Reading a nanobody interface with a bacterial UPF0313 protein

How do you grip a surface made largely of hydrophobic side chains and stretches of bare backbone? The side chains offer shape but few polar partners, while the backbone offers hydrogen bonds only at particular angles. That is the problem this site on a bacterial UPF0313 domain-containing protein poses for a nanobody. Every structure and every effect on binding here is computed, not measured.

Target: MFLPTTPEEFKKLGWDRADVLLVSGDSYIDSPFIGTAVIGRALTQAGFRVGIIAQPDVTSSADIGRLGEPRLFWGVTGGSIDSMVANYTASRKKRHSDDYTPGGVNDRRPDRAVIVYANLIRRYFKDTAPIVLGGIEASLRRVTHYDYWSDRLRRPILFDAKANYLLYGCLLYTSDGADERVGGSFGRCVLCS

Starting nanobody: QVQLVESGGGLVQAGGSLRLSCAASLYIDKFFLSAWFRRAPGKEREFVAAILSSDDRTYYADSVKGRFTISRDHAKNTVSLQMNSLRPEDTAVYYCAILVLSSSGGGFALFSYWGQGTRVTVSA

Backbone model:
């Protein structure tokens, strides 16, 4: 079963808005191996209205905004693979192909997709629902890290994306000590028990 | 494991009030949503209200905004739904849910826990 990706599909379902919107660097192909399809199906079975925004055009608000805002939260992921690994070889050359983009041509996934998509949401929607980061791109950057692509240390991705929460494994990271109510960029690290 | 016990349902006249309560058996030290859903006869289960574990931020379906209030009692580990100005169309079985989100290979993983439901009937 395909999750809705267009306003027309929302209308056919009788939805004025979704509870959750999932934004991904992967295309939304009908594949059981596309991660947003898997989690979207689980949320739907739980009773949530879930929409998918795959590889949105980042140059305007028309694409990211086409389904409005979710009631509960935005889920943002770079996809099944890190956007920099998807877009570049180890020698830092731009890849011509992307198996997770329609037609296989590498022309949709932005560099640093998690940061770009989170910032795009915040740019176009004021006081929107929380932005929750997940997936491999976010998980690898949950703390201060060496960034191979810029050859420098970078702060946790939560801060650069200005997102509300970062999820990895059974842990939630939060911004340190700052005014956590300002800007909406923070999360909390909590161990599973 | 998390077990949810709901209470507070019943029969009420239109314009009246009810307070639903949901007690969780264990404290969850993760990012999660506590939520109320409802299912009216012949309809799909629909979202009513949610509260985030991290900062008690609340969300409401448009049909209940201004009439319903979700809240948590952290000491008792309970979630409540205060339902005011009830209408016949609010008649449904109301379900308490706890939805724990985590990260996985697909970006996110979900663990959901549901109560058995409590019936609310609003007479005209």
């Amino acid at each position: 079963m395909f999750l809705p990706t267009t306003p027309e599909e929302f209308k056919k379902l009788g939805w004025d808005r979704a509870d959750v919107l999932l934004v991904s660097g992967d295309s939304y192909i009908d594949s059981p191996f596309i991660g947003t399809a898997v989690i979207g199906r689980a949320l739907t079975q739980a009773g949530f209205r879930v929409g998918i925004i795959a590889q949105p055009d980042v140059t305007s608000s028309a694409d990211i905004g086409r389904l409005g805002e979710p009631r509960l939260f935005w889920g943002v992921t770079g996809g099944s693979i890190d956007s920099m690994v998807a877009n570049y070889t180890a020698s830092r050359k731009k890849r011509h192909s992307d198996d997770y983009t329609p037609g296989g041509v590498n022309d949709r996934r932005p560099d640093r997709a998690v940061i770009v998509y989170a910032n795009l949401i915040r740019r176009y929607f004021k006081d929107t629902a929380p932005i929750v980061l997940g997936g491999i791109e976010a998980s690898l950057r949950r703390v201060t890290h060496y960034d191979y692509w810029s050859d420098r240390l970078r702060r946790p991705i939560l801060f650069d994306a200005k997102a509300n929460y970062l999820l990895y494994g059974c842990l939630l990271y939060t911004s340190d000590g700052a005014d956590e109510r300002v800007g909406g960029s923070f999360g909390r690290c909590v161990l599973c028990s | 494991q998390v077990q949810l016990v709901e209470s507070g349902g019943g029969l009420v006249q239109a314009g009246g009030s009810l307070r639903l309560s949901c007690a969780a058996s264990l404290y969850i030290d993760k990012f999660f949503l506590s939520a109320w859903f409802r299912r009216a006869p012949g309809k799909e289960r629909e979202f009513v209200a949610a509260i985030l574990s991290s900062d008690d931020r609340t969300y409401y379906a448009d049909s209940v905004k201004g009439r319903f209030t979700i809240s948590r009692d952290h000491a008792k580990n309970t979630v409540s739904l205060q339902m005011n100005s009830l209408r016949p169309e609010d008649t449904a079985v109301y379900y308490c849910a706890i939805l724990v989100l985590s990260s996985s290979g697909g970006g996110f993983a979900l663990f959901s826990y549901w109560g058995q439901g409590t019936r609310v009937t609003v007479s005209a």

Numbering runs sequentially along each chain, without an antibody scheme. Mutations are always in the nanobody, and each candidate is made from and compared with the current lead, initially the starting design.

Problem: Is the S54T candidate predicted to be the better binder?

Solution: Yes, it is predicted better. In CDR2, serine and threonine both hydrogen-bond to target Y165 and rest against it, so the added methyl group may simply improve the fit. Elsewhere, binder K30 gains contact with target C170, and binder S102 loses a hydrogen bond to the backbone of target G169. S54T enters the current lead.

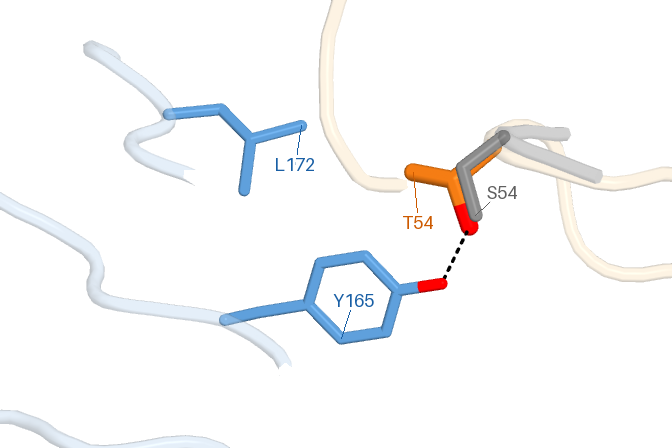
S54T beside target Y165 and L172, with the old side chain gray, the new one orange and target residues blue. The close-ups each come from a single predicted structure, whose polar contacts are dashed; the text goes by what most predictions agree on, which may be fewer bonds.

Problem: Does K30G/T54V still hold onto the target as well in the prediction?

Solution: Yes, and it is predicted to hold even better. Glycine in CDR1 gives up lysine's packing against target C170 and R188 and its hydrogen bonds to the backbone of target G187 and R188. Valine stays against target Y165, now hydrogen-bonding through its own backbone, and binder R57 gains a hydrogen bond to the backbone of target R71. A hydroxyl at 54 seems dispensable, though neither mutation can take the credit alone. Both carry forward.

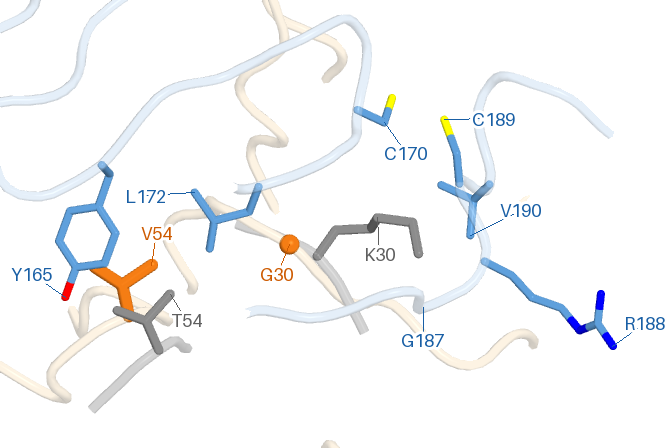
K30G/T54V with target Y165, C170, L172, G187 and R188.

Problem: Is the computed effect of G105S/G106S on affinity positive, negative or null?

Solution: Null. In CDR3, position 105 keeps its backbone hydrogen bond with target I136, and S106 settles against target S80, which glycine only grazes. CDR1 gains contacts with target E180 and V182, while binder F31 loses target L172 and binder S103 loses its backbone bond with target G169. Perhaps these cancel. The current lead stays.

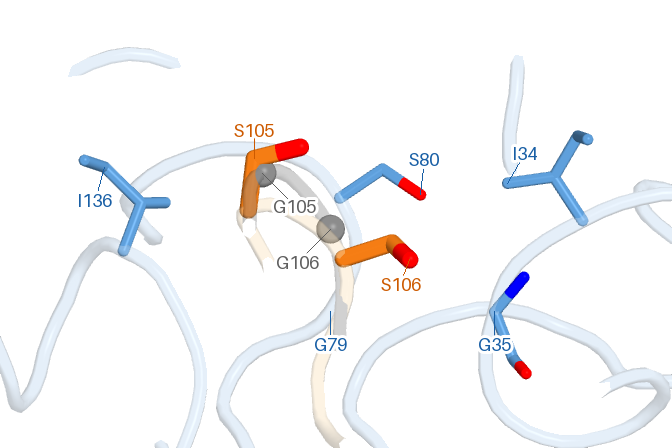
G105S/G106S with target G35, G79, S80 and I136.

Problem: Before V54S/G105S goes on an order sheet, is it expected to hurt binding?

Solution: Yes, predicted binding suffers. S105 preserves the backbone bond with target I136. S54 still touches target Y165 but lacks valine's backbone hydrogen bond to it, and binder R57 loses its bond to target R71 and its packing on target L72. The losses cluster in CDR2, casting suspicion on V54S. Neither mutation is kept.

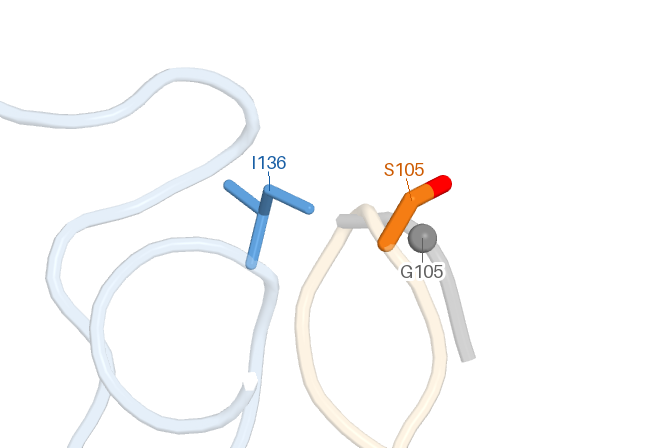
The G105S mutation of this pair, with target I136.

Problem: Is G105S alone predicted to make a better binder?

Solution: No, it is predicted comparable, and is left out. Here serine loses the backbone bond with target I136 and only brushes that region, at no evident cost. This points to V54S as the likely liability in the previous pair.

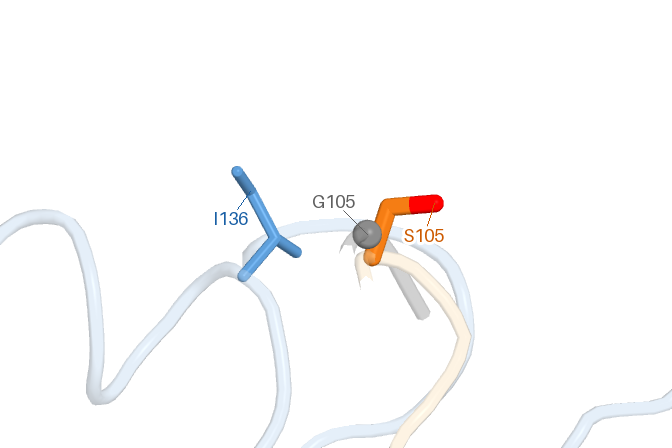
G105S beside target I136.

Problem: Is F31Y/F108Y modelled to hold the target as well as the current lead does?

Solution: No, it is predicted to hold far less well. F108 in CDR3 nestles among target I39, G75, V76, V132, L133, G134 and L167. Tyrosine there adds hydrogen bonds to the backbone of target V76, V132 and G134, while Y31 in CDR1 trades target F73 for L167. Binder G105 also loses its bond with target I136. Burying hydroxyls may cost more in lost hydration than the new bonds repay, but we cannot divide the blame. Both phenylalanines stay.

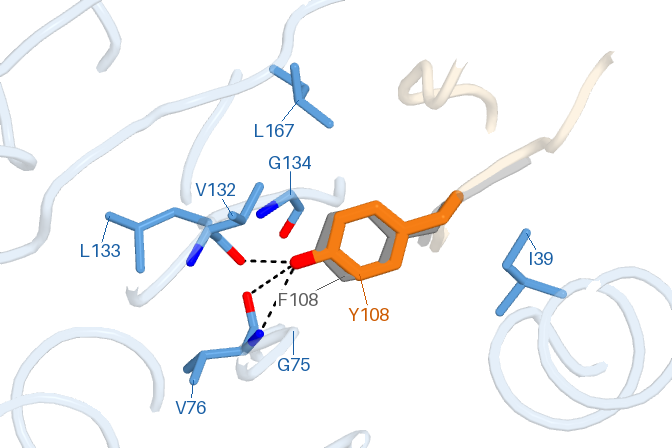
F108Y among target I39, G75, V76, V132, L133, G134 and L167.

Problem: Is the predicted effect of L33F on affinity positive, negative or null?

Solution: Null. This CDR1 leucine lies against target F48 and L72, whereas phenylalanine meets target L72 and F73. Binder R57 and L101 also shed some contacts. Exchanging one hydrophobic neighbour for another apparently brings no net gain, and leucine remains.

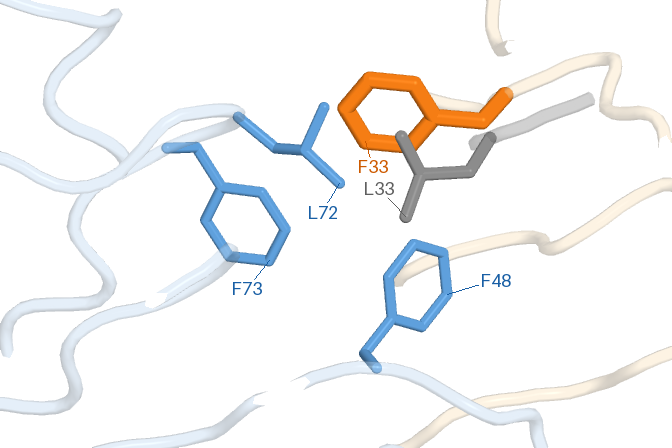
L33F with target F48, L72 and F73.

Problem: Suppose we order V54Q/R57I: should we expect binding to suffer?

Solution: Yes, the prediction is worse. R57 in CDR2 lies along target L72, A129 and P130 and hydrogen-bonds to the backbone of target R71, but isoleucine finds no lasting contact. Q54 stays against target Y165 without the backbone bond. New hydrogen bonds from binder D55 and Y59 to target Y165 and L72, respectively, seem insufficient compensation. Either mutation could be responsible, and both are dropped.

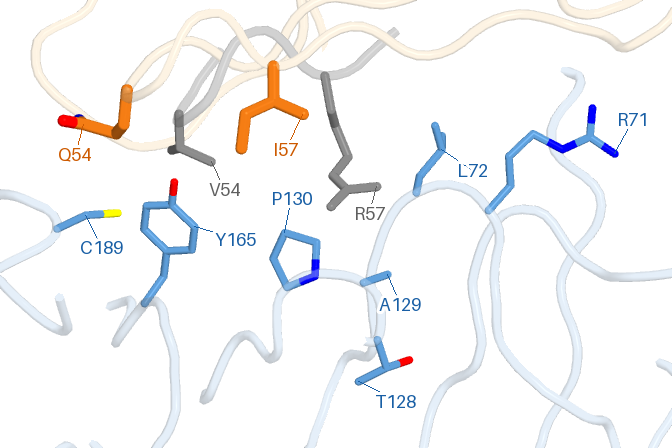
V54Q/R57I with target R71, L72, A129, P130 and Y165.

Problem: Is the Y27A/F31W candidate predicted to be the better binder?

Solution: No, it is predicted far worse. Position 27 in CDR1 only skims target R188 with either side chain. Tryptophan keeps phenylalanine's target partners, F73, V132, Y165 and L172, and adds target L167, so the contacts alone do not explain so large a drop. The bigger ring may fit awkwardly, or binder Y27 may support the loop's shape. The current lead stands.

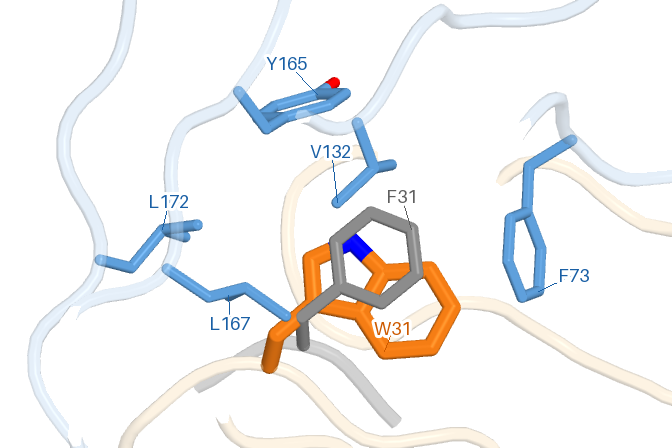
F31W among target F73, V132, Y165, L167 and L172.

Problem: Does A109Y/L110W keep the predicted hold on the target?

Solution: Yes, it is predicted to hold just as well. L110 in CDR3 sits against the target's helical I39, A42 and L43, and tryptophan keeps these while reaching target F73. Position 109 goes from grazing target I39 to having no stable partner. There seems to be room for bulk but no reward for it, and neither mutation is retained.

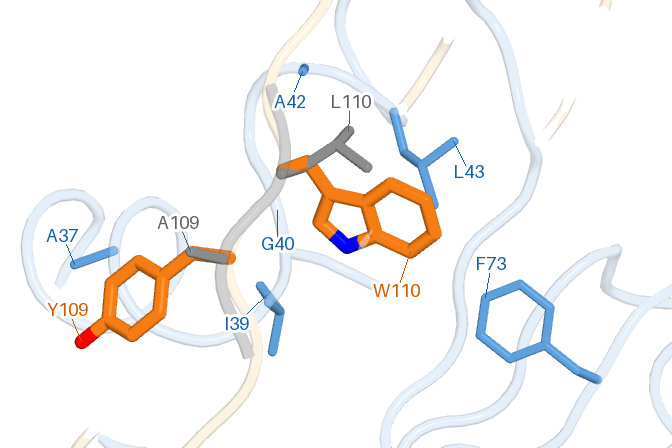
A109Y/L110W with target I39, A42, L43 and F73.

Problem: Is the modelled effect of F31I/D55G on affinity positive, negative or null?

Solution: Negative. Isoleucine keeps target V132 and Y165 and picks up target L167, but loses target F73 and L172. D55 in CDR2 hardly reaches target P130, and glycine makes no steady contact, though it could loosen the loop. The pair is discarded. Every candidate so far that replaces binder F31 fares worse, suggesting that a plain phenyl ring fits best, although each carries a second mutation.

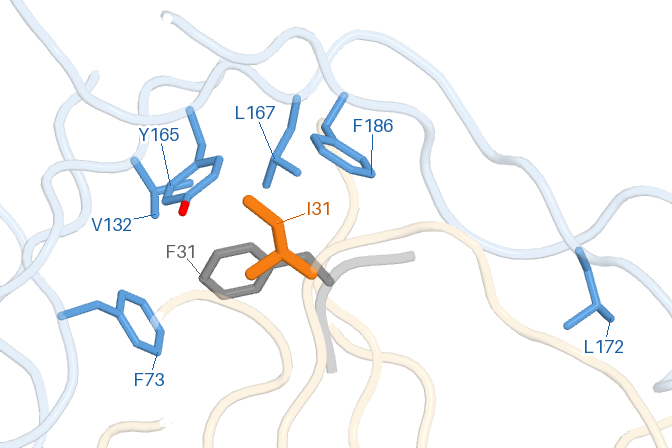
F31I among target F73, V132, Y165, L167 and L172.

Problem: Before we order A50T/L99F, is it predicted to hurt binding?

Solution: No, it is actually predicted to help. Threonine in CDR2 keeps alanine's contact with target F48 and adds target L72. F99 in CDR3 meets target A46 and F48, as leucine does, but with a broader, aromatic face. Fuller packing around target F48 is a plausible explanation. However, the pose also shifts, parting binder F31 from target L172 and binder F47 from target F48, and neither mutation is tested alone. Both join the current lead.

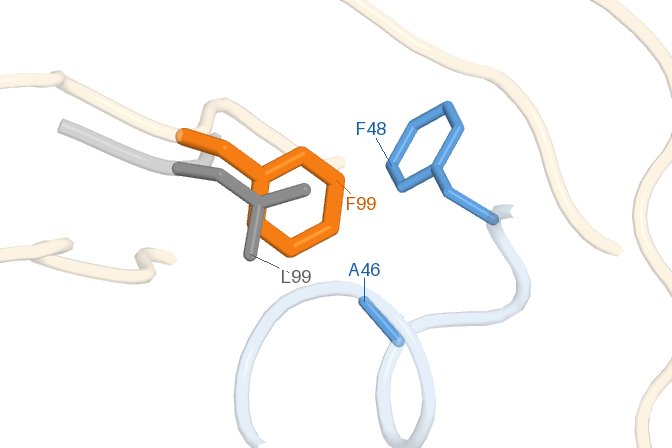
L99F with target A46 and F48.

Problem: Is the L101V candidate predicted to be the better binder?

Solution: No, it is predicted comparable. This CDR3 leucine spans target I39, F73 and L167, while the shorter valine reaches only the last of these. The extra reach apparently contributes little. The current lead keeps leucine.

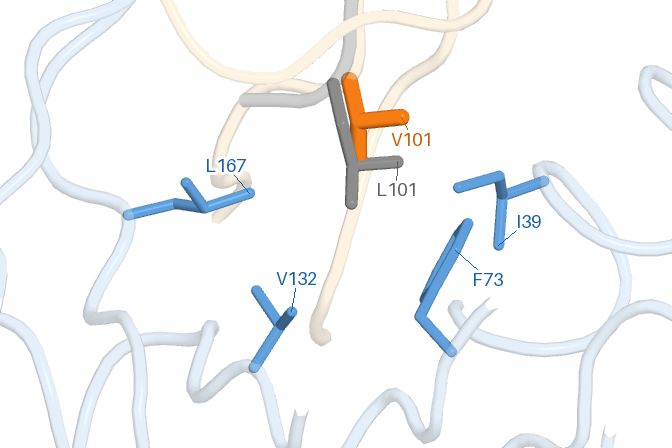
L101V with target I39, F73, V132 and L167.

Problem: Is G105M expected to hold onto the target as well as before?

Solution: Yes, just as well by prediction. In the current lead, G105 only brushes the target. Methionine leans on target I136 and restores the backbone hydrogen bond with it, yet earns no advantage and is not adopted. Like the serine result, this suggests a tolerant position.

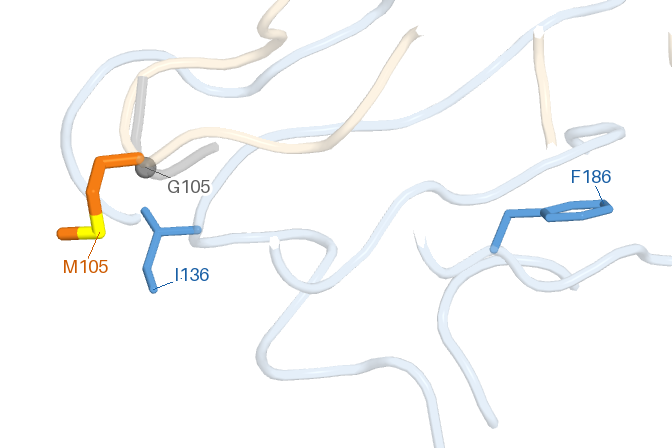
G105M with target I136 and F186.

Problem: Is the computed effect of L52I/R57V on affinity positive, negative or null?

Solution: Null. In CDR2, valine surrenders arginine's packing on target L72, A129 and P130 and its hydrogen bond to target R71. Meanwhile, I52 presses on target L72, which leucine scarcely meets, and binder D55 gains packing and a hydrogen bond with target Y165. These gains may offset the loss, so arginine appears replaceable in this setting. The current lead is unchanged.

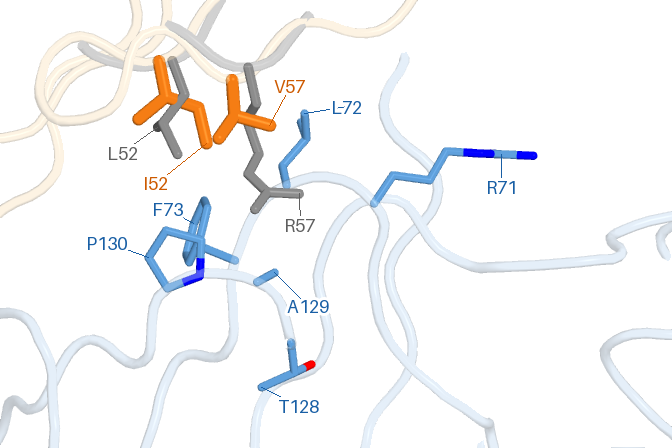
L52I/R57V with target R71, L72, F73, A129 and P130.

The best design of the series carries K30G/A50T/S54V/L99F relative to the start. It is predicted to bind far better than the starting nanobody, and its interface is modelled with confidence.

Final nanobody: QVQLVESGGGLVQAGGSLRLSCAASLYIDGFFLSAWFRRAPGKEREFVATILSVDDRTYYADSVKGRFTISRDHAKNTVSLQMNSLRPEDTAVYYCAIFVLSSSGGGFALFSYWGQGTRVTVSA

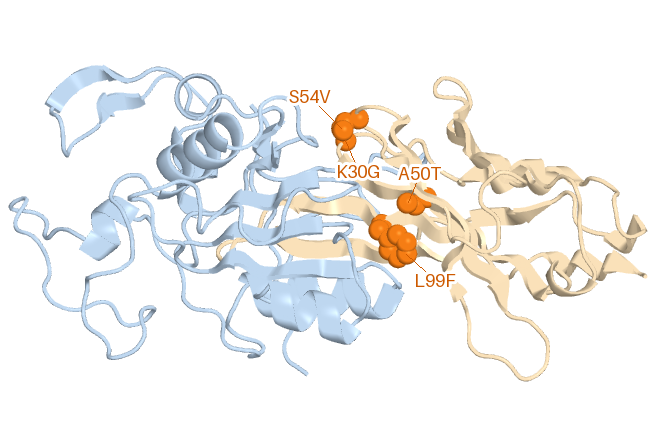
The whole final complex, with the target pale blue, the binder pale orange and the side chains that differ from the start as orange spheres.

So what does this target want from a binder? The predictions favor a hydrophobic centre, with binder F108 against the target's strand residues G75, V76, V132, L133 and L167, and binder F31 against target F73, V132 and Y165. Beside it, they favor threonine at 50 together with phenylalanine at 99 around target F48, and a small branched side chain at 54 against target Y165. Hydrophobic residues at binder 33, 101 and 110 complete the packing, with some freedom of size. Binder R45, R57, S103 and G107 supply hydrogen bonds to the target backbone, while position 105 accepts glycine, serine or methionine.

The predictions disfavor adding hydroxyls to both central phenylalanines, and they argue, with the caution due to paired mutations, against tryptophan or isoleucine at 31 and serine or glutamine at 54. Extra contacts alone do not reliably improve predicted binding, so look first at whether each side chain's shape and polarity suit the place where it sits.